Client: How does a small protein cover a site where exposed aromatic and aliphatic side chains lie among lysines, glutamates and asparagines? My target is a putative pre-16S rRNA nuclease from the Patescibacteria group, and my design is a 90-residue minibinder.

The target sequence is: MKILGVDYGLKWIGLAMSDDENKMAFPCETLENNFKLFGRLNELIKKESIYKVIIGLPLNKNMKSTAQTTEVENWAEKLIKEVDLPIEFENEILTTKAADKSGAKNIHSAAAAILLQSYLDRK

The starting binder is: MSKYTTVMDLFVEGGAIPATVTVIQVADDKFELEVEYEDDDGRIVTKTDILNVKKSDDDFGERLFNALYEVGGNLSPDALYDFLFKIKNN

The two are predicted to dock like this:
């Protein structure tokens, strides 16, 4: 059973998965942030036997909430209602999501892998 | 003729500003879209588009979401989802 890491962006959602021993995080898909997002996530969760979701929480370097932090928190509340899984936040110190403006998909799944690996390392 | 309006975050460099998003159904298969906000120079920016879709179409939510996001740019996807769910079910 695997853990899913999520890097929530305005345009792109980066995904990463753990191995079955929950020791290593690997980049997975990058999804478009659109009306079909929750359906796509539900399909992935079932297919890969995901039992927990870790969501990156963007805080500034002073660990203060921003408008982007609120966006992610509100999105996570909707995800909780869509899936019956434990959802946890991993704080990330990323000052911008400039990659979201560029549309570079591989950067988002790599960011998800970094935040998931950070979670796995502190367990 | 149905009219839906809400205020949501538009993400800009340095944070978020309020944008007024309006959707007007002007025919069974035609919606007028508007996004309005005040830019950092204090000027009112109004962006509009037309979407030809029926509310009964299976892809109504997806097409309206994409059209509004394109009109507004960096509108909050979370707030857009709520607004469109409200429009679809009313």
């Amino acid at each position: 059973m695997k853990i899913l890491g999520v890097d929530y962006g305005l345009k792109w959602i980066g995904l990463a998965m753990s191995d079955d021993e929950n020791k290593m995080a690997f980049p997975c898909e990058t999804l478009e942030n659109n009306f079909k997002l929750f359906g796509r996530l539900n399909e992935l969760i079932k297919k890969e036997s995901i039992y927990k979701v870790i969501i990156g929480l963007p805080l500034n370097k002073n660990m203060k909430s921003t408008a982007q932090t609120t966006e992610v928190e509100n999105w996570a509340e909707k995800l909780i209602k869509e899936v019956d899984l434990p959802i946890e936040f991993e704080n990330e110190i990323l000052t911008t999501k400039a990659a979201d403006k560029s549309g570079a998909k591989n950067i988002h799944s790599a960011a998800a892998a970094i935040l998931l690996q950070s979670y796995l390392d502190r367990k | 003729m149905s009219k839906y309006t809400t205020v949501m975050d538009l993400f800009v460099e340095g944070g978020a500003i309020p944008a007024t998003v309006t959707v007007i159904q002007v025919a069974d298969d035609k919606f007028e879209l508007e996004v309005e906000y005040e830019d950092d120079d204090g000027r009112i920016v109004t962006k509009t588009d037309i979407l030809n879709v029926k509310k009964s179409d299976d892809d109504f939510g997806e097409r309206l979401f994409n059209a509004l996001y394109e009109v507004g740019g960096n509108l909050s996807p979370d707030a857009l989802y709520d607004f469109l769910f409200k429009i679809k079910n009313n």

Consultant: It has to bury nonpolar surface while leaving charged groups a partner or access to water. The structures and the effects of substitutions all come from computation, not experiment. The binder faces the site with its first strand, two helices and the loop between them. Each mutant is compared with the parent, meaning the best binder so far.

Client: What does L84R do in the binder's second helix?

Consultant: Predicted affinity is lower. Leu84 only grazes the target's Phe35, and with arginine there the binder has no reliable placement. A long, charged side chain is probably a poor neighbour for that phenyl ring, so leucine stays.

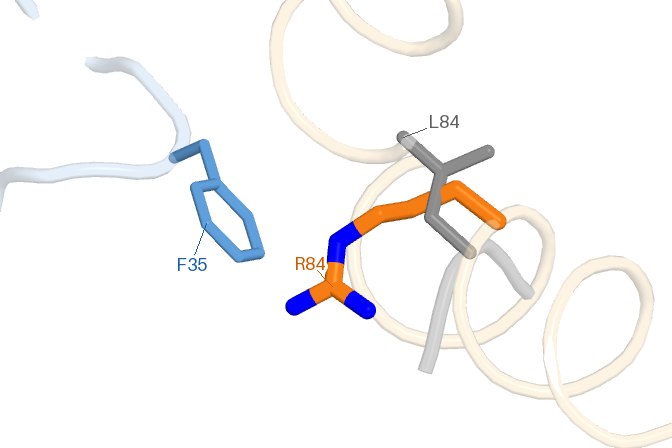
L84R beside target Phe35, with the old side chain in gray, the new one in orange and the target residue in blue. Dashes in these pictures mark polar contacts in a single prediction; some don't hold up in repeat predictions, and the text doesn't count them.

Client: And S76T, in the loop between the helices?

Consultant: The modelled interaction gets weaker. Ser76 hydrogen-bonds to the target's Glu71. Threonine keeps a hydroxyl but adds a methyl group, which may crowd this spot, although the mutant's position is too uncertain to confirm that.

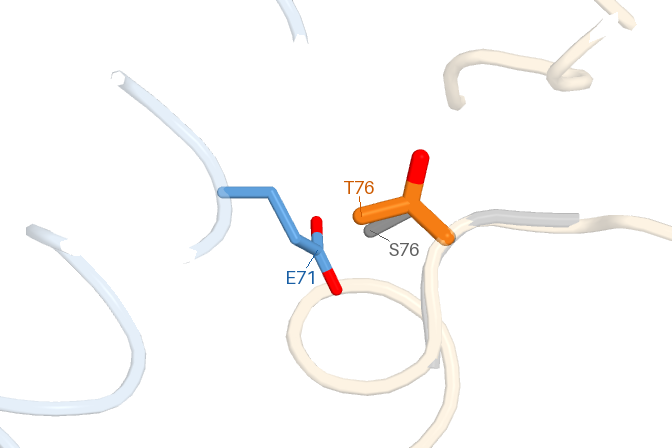
S76T laid onto the parent's pose, with target Glu71.

Client: What about D78L, in the second helix?

Consultant: It is predicted to be neutral, so the parent stands. The binder's Asp78 forms a salt bridge with target Lys78 but sits near the like charge of target Glu71. Leucine keeps the backbone hydrogen bond to Glu71 and the packing against target Asn74 and Lys78, and also reaches target Trp75. The new contact and the relief from repulsion may just offset the lost salt bridge.

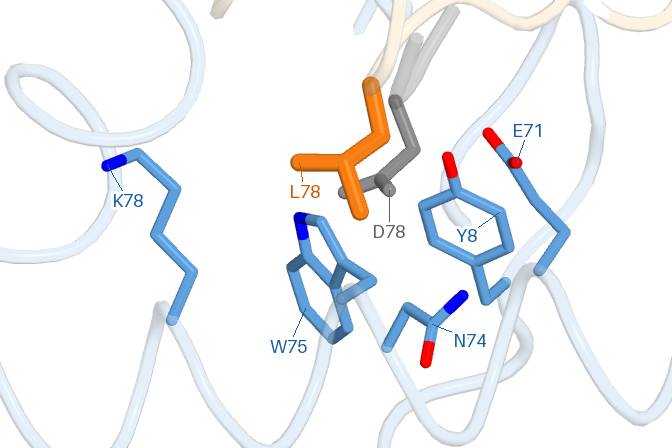
D78L among target Glu71, Asn74, Trp75 and Lys78.

Client: How does Y69K fare in the first helix?

Consultant: This substitution is predicted to be deleterious and is dropped. Tyr69 rests against the target's Lys11, whereas the mutant finds no dependable binding arrangement. Repulsion between the two lysines is a plausible cause.

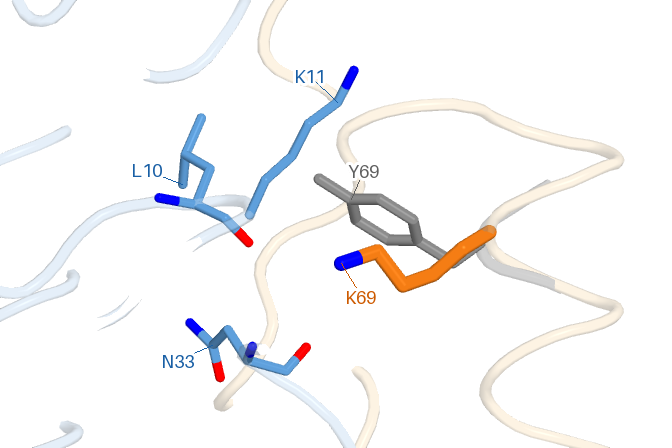
Y69K superimposed on the parent's pose, near target Leu10, Lys11 and Asn33.

Client: What happens with D78V?

Consultant: Predicted affinity is much higher, and this mutant becomes the parent. Valine gives up aspartate's salt bridge and its repulsion, keeps the backbone hydrogen bond, and packs against the target's Glu71, Asn74, Trp75 and Lys78. Elsewhere, binder Leu84 settles against target Phe35. Leucine removes the same charge without benefit, so shape probably matters: valine branches close to the backbone and makes a packing contact with Glu71 that leucine lacks.

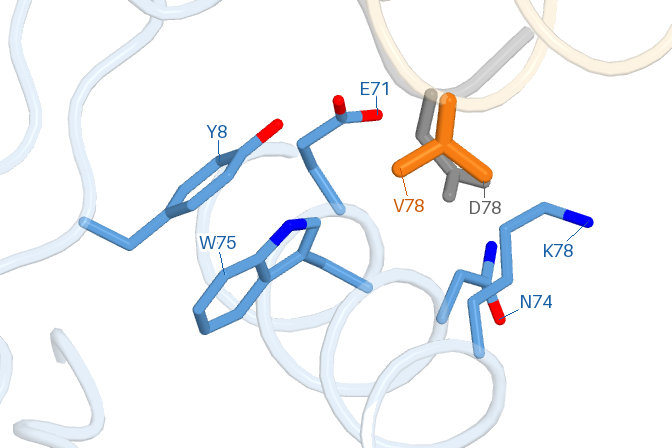
D78V with target Glu71, Asn74, Trp75 and Lys78.

Client: And F65Y, in the first helix?

Consultant: Predicted affinity is about the same, and Phe65 is retained. Both rings lie against the target's Asn34 and Phe35, and tyrosine adds a hydrogen bond to the backbone of target Asn33. That bond may only repay the cost of taking the hydroxyl out of water.

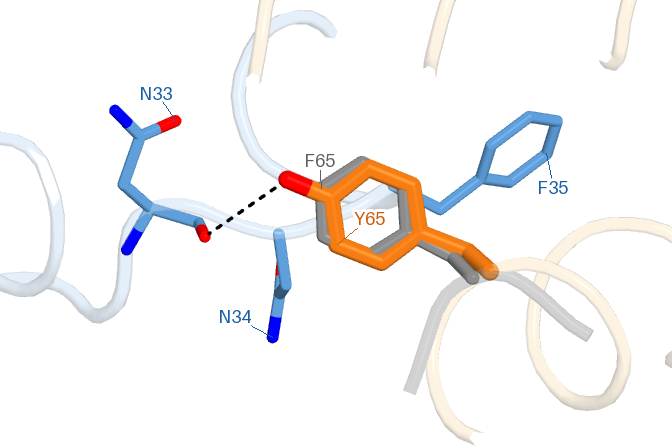
F65Y beside target Asn33, Asn34 and Phe35.

Client: What does F85L do in the second helix?

Consultant: The modelled interaction gets stronger, so Leu85 is carried forward. Phe85 has no lasting contact with the target, while leucine meets the target's Phe35. The smaller, more adaptable side chain seems to fit beside that ring where a second rigid ring does not.

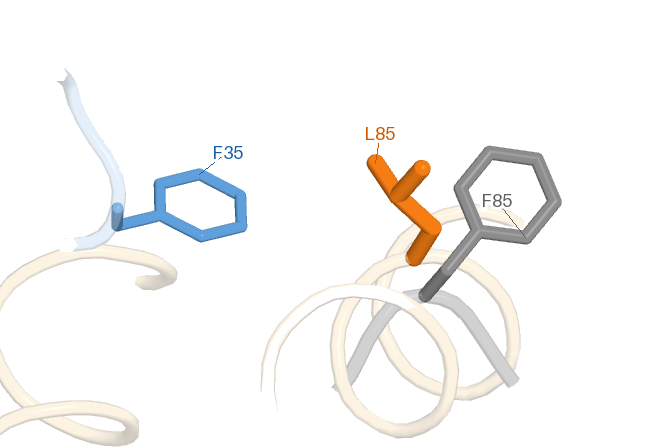
F85L and target Phe35.

Client: What about the same exchange in the first helix, F65L?

Consultant: Here predicted affinity is much lower. Leucine still touches target Phe35 but loses the ring's contact with target Asn34. Binder Glu62 also stops packing against target Lys36, and binder Leu85 leaves Phe35. The broad ring of Phe65 appears to seat its neighbours as well as itself.

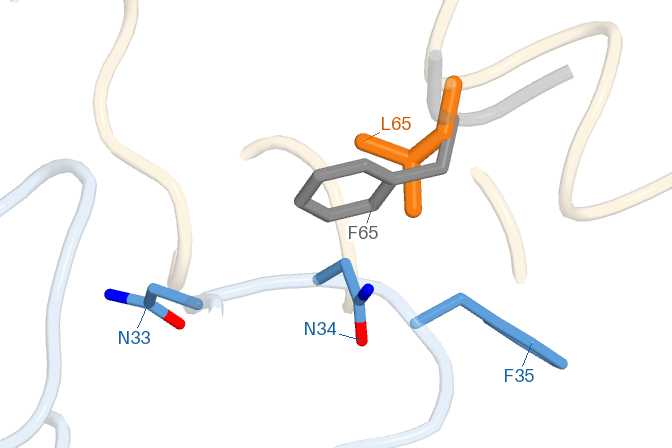
F65L facing target Asn33, Asn34 and Phe35.

Client: How does the loop take S76H?

Consultant: It is predicted to be strongly deleterious. Serine's hydrogen bond to target Glu71 gives way to a complex with no well-defined geometry. Taken with the threonine mutant, this suggests that the position has room only for a small side chain.

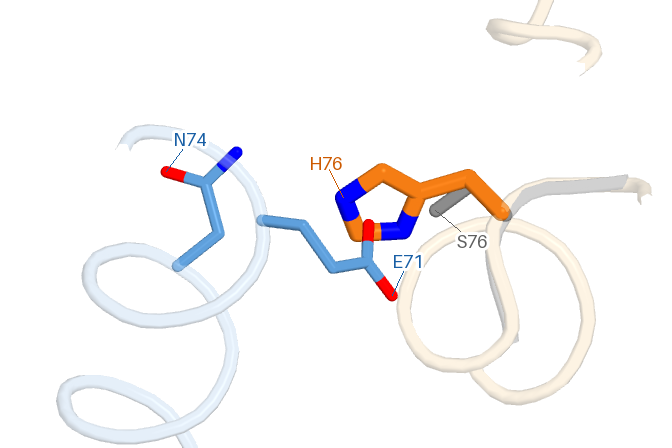
S76H laid onto the parent's pose, with target Glu71 and Asn74.

Client: And F65V?

Consultant: The modelled interaction gets far weaker. Valine holds neither of phenylalanine's contacts, with target Asn34 and Phe35, and the binder's Leu84 and Leu85 both lose Phe35 too. Binder Glu62 shifts its packing from target Lys36 to Phe35. Valine is hydrophobic, but apparently too short to span the gap.

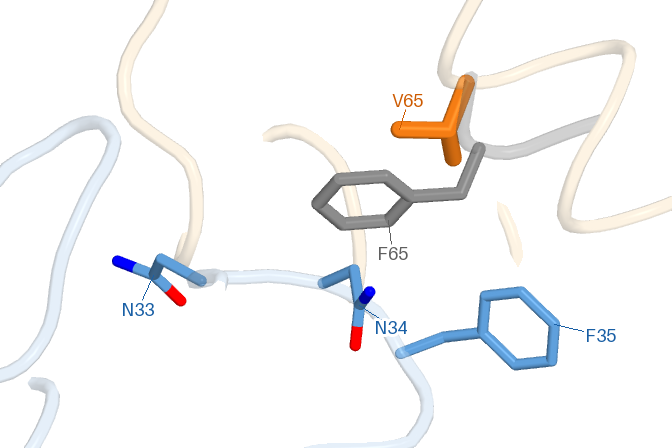
F65V near target Asn33, Asn34 and Phe35.

Client: What comes of E62D, in the first helix?

Consultant: Predicted affinity is higher, and Asp62 joins the parent. Like glutamate, it lies against the target's Lys36 and forms a salt bridge with it, so the contacts do not explain the gain. A shorter side chain might lose less freedom on pairing.

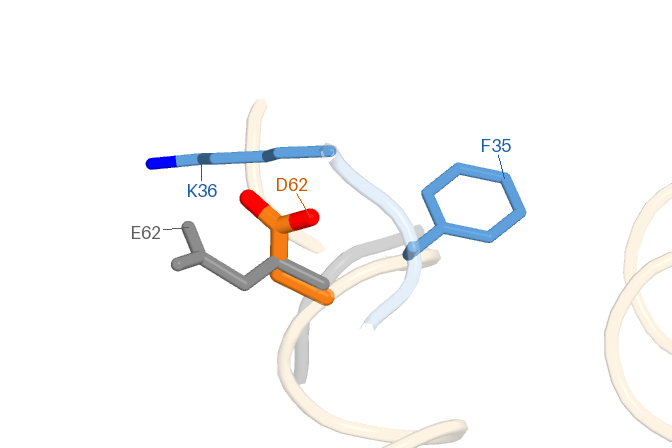
E62D with target Phe35 and Lys36.

Client: What about Y69Q?

Consultant: This one is predicted to be beneficial and is kept. In the current parent Tyr69 merely brushes the target's Leu10 and Lys11, and glutamine makes no persistent contact, which leaves the improvement unexplained. The ring is evidently dispensable, which fits the idea that lysine's problem here is its charge.

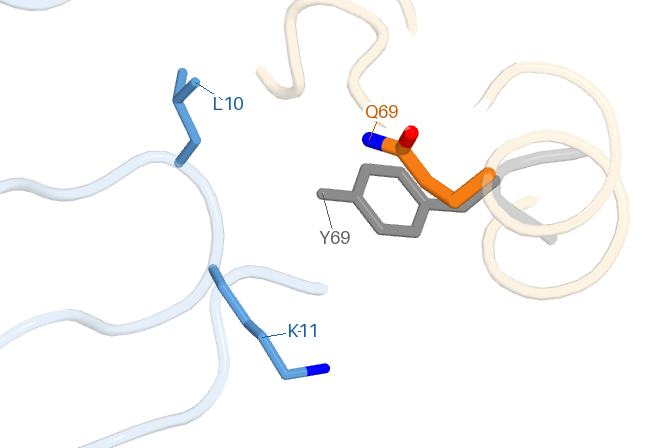
Y69Q beside target Leu10 and Lys11.

Client: And N74A, in the binder's loop?

Consultant: The modelled interaction is essentially unchanged, so the binder keeps its Asn74. Neither asparagine nor alanine engages the target steadily, and removing the amide presumably costs the interface little.

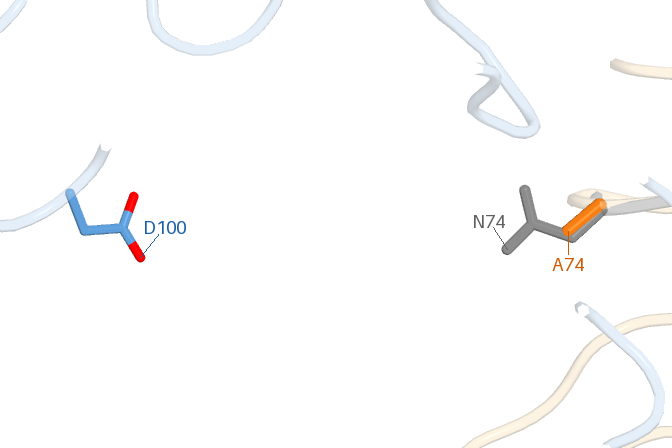
N74A and target Asp100.

Client: What does P77E do at the start of the second helix?

Consultant: Predicted affinity is far lower. Pro77 nestles against the target's Leu10 and Asn33, and the glutamate mutant cannot be placed with confidence. The substitution trades a compact, rigid ring for a flexible acid beside nonpolar surface, and either the charge or the looser backbone could be responsible.

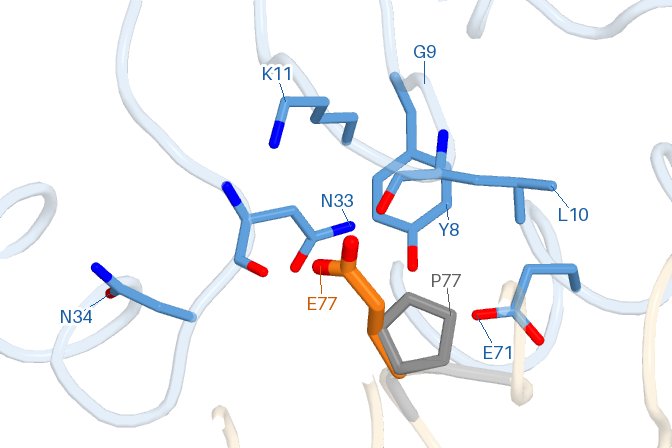
P77E superimposed on the parent's pose, among target residues including Leu10, Asn33 and Glu71.

Client: How does F65V behave now that the parent has Asp62 and Gln69?

Consultant: It is again predicted to be strongly deleterious. Phe65 covers target Asn33, Asn34 and Phe35 in this parent, and valine maintains none of those contacts. Binder Asp62 picks up Phe35 while binder Leu85 loses it. The preference for a ring holds in both backgrounds.

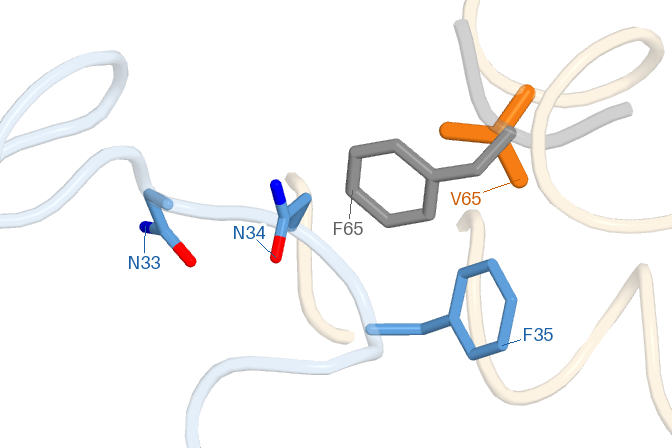
F65V with target Asn33, Asn34 and Phe35.

Client: What about L84V, in the second helix?

Consultant: The modelled interaction gets stronger, making this mutant the parent. Leucine and valine both sit against the target's Phe35, so no new contact accounts for the difference. A compact nonpolar group may simply fit more comfortably, which would agree with the result for arginine.

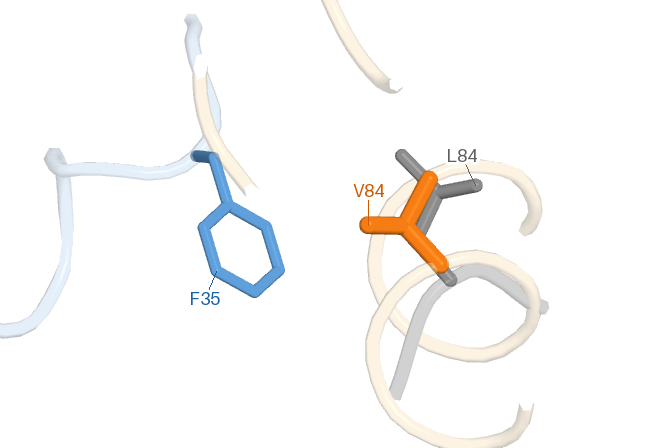
L84V beside target Phe35.

Client: And N66T, in the first helix?

Consultant: It is predicted to be neutral and is not adopted. Asn66 makes only glancing contact with target Asn34, and threonine has no stable partner on the target. Binder Tyr81 also loses its packing against target Lys78, at no evident net cost.

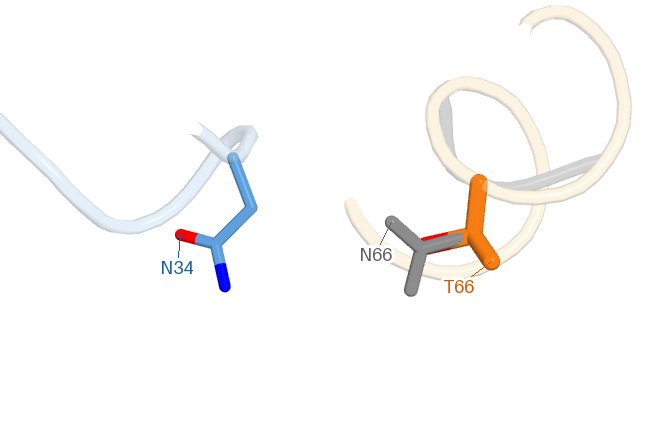
N66T near target Asn34.

Client: What does N66D do?

Consultant: Predicted affinity hardly moves, and Asn66 stays. Aspartate skims the target's Asn34 just as asparagine does. The position probably lies at the rim of the interface, where a charge can remain in water.

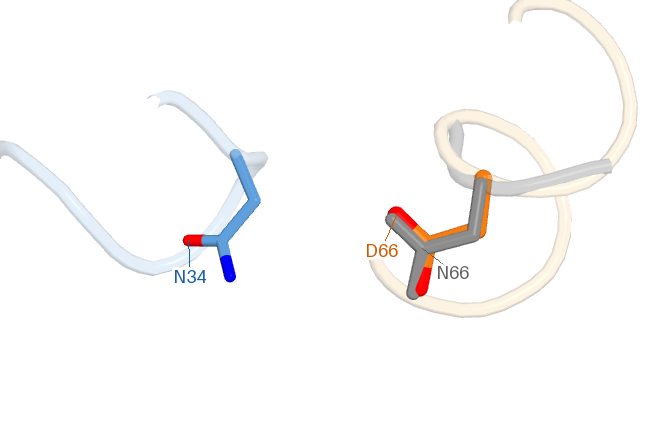
N66D with target Asn34.

Client: Which design ranks best overall?

Consultant: The one carrying E62D, Y69Q, D78V, L84V and F85L. Its predicted affinity is much higher than that of the starting binder, and its interface is modelled with confidence.

Its sequence is: MSKYTTVMDLFVEGGAIPATVTVIQVADDKFELEVEYEDDDGRIVTKTDILNVKKSDDDFGDRLFNALQEVGGNLSPVALYDFVLKIKNN

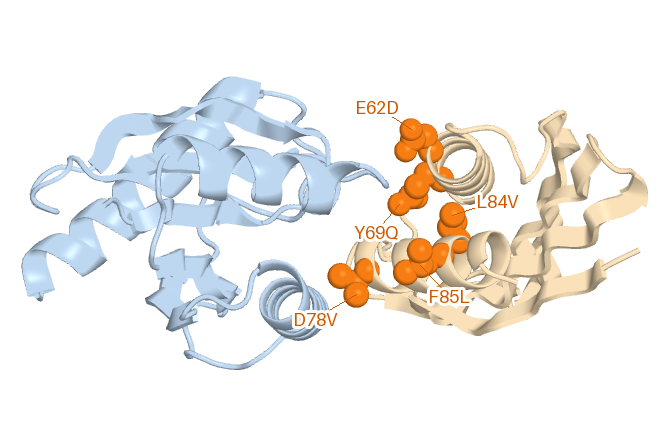
The whole final complex, with the target in pale blue, the binder in pale orange and the side chains that differ from the start as orange spheres.

Client: So what does this target want from a binder?

Consultant: The predictions favor a nonpolar cluster around the target's Phe35, formed by the binder's Phe65, Tyr81, Val84 and Leu85, with Lys88 also lying against the ring. Position 65 needs an aromatic side chain, either phenylalanine or tyrosine, while 84 and 85 do best with modest aliphatic ones. Along the target helix bearing Glu71 and Trp75, they favor valine at binder position 78 and a small hydrogen-bonding serine at 76, with Pro77 against target Leu10.

Charges suit places where they have partners: binder Asp62 with target Lys36, and binder Asp82 with target Lys78. Binder Phe11 covers target Leu10, Ala67, Gln68 and Glu71, although no mutant tests it, or binder positions 81, 82 and 88. Glutamine is preferred at binder position 69, and 66 and 74 tolerate the changes tried. The predictions argue against aliphatic replacements at 65, extra bulk at 76, an acid at 77, and positive charge at 69 or 84.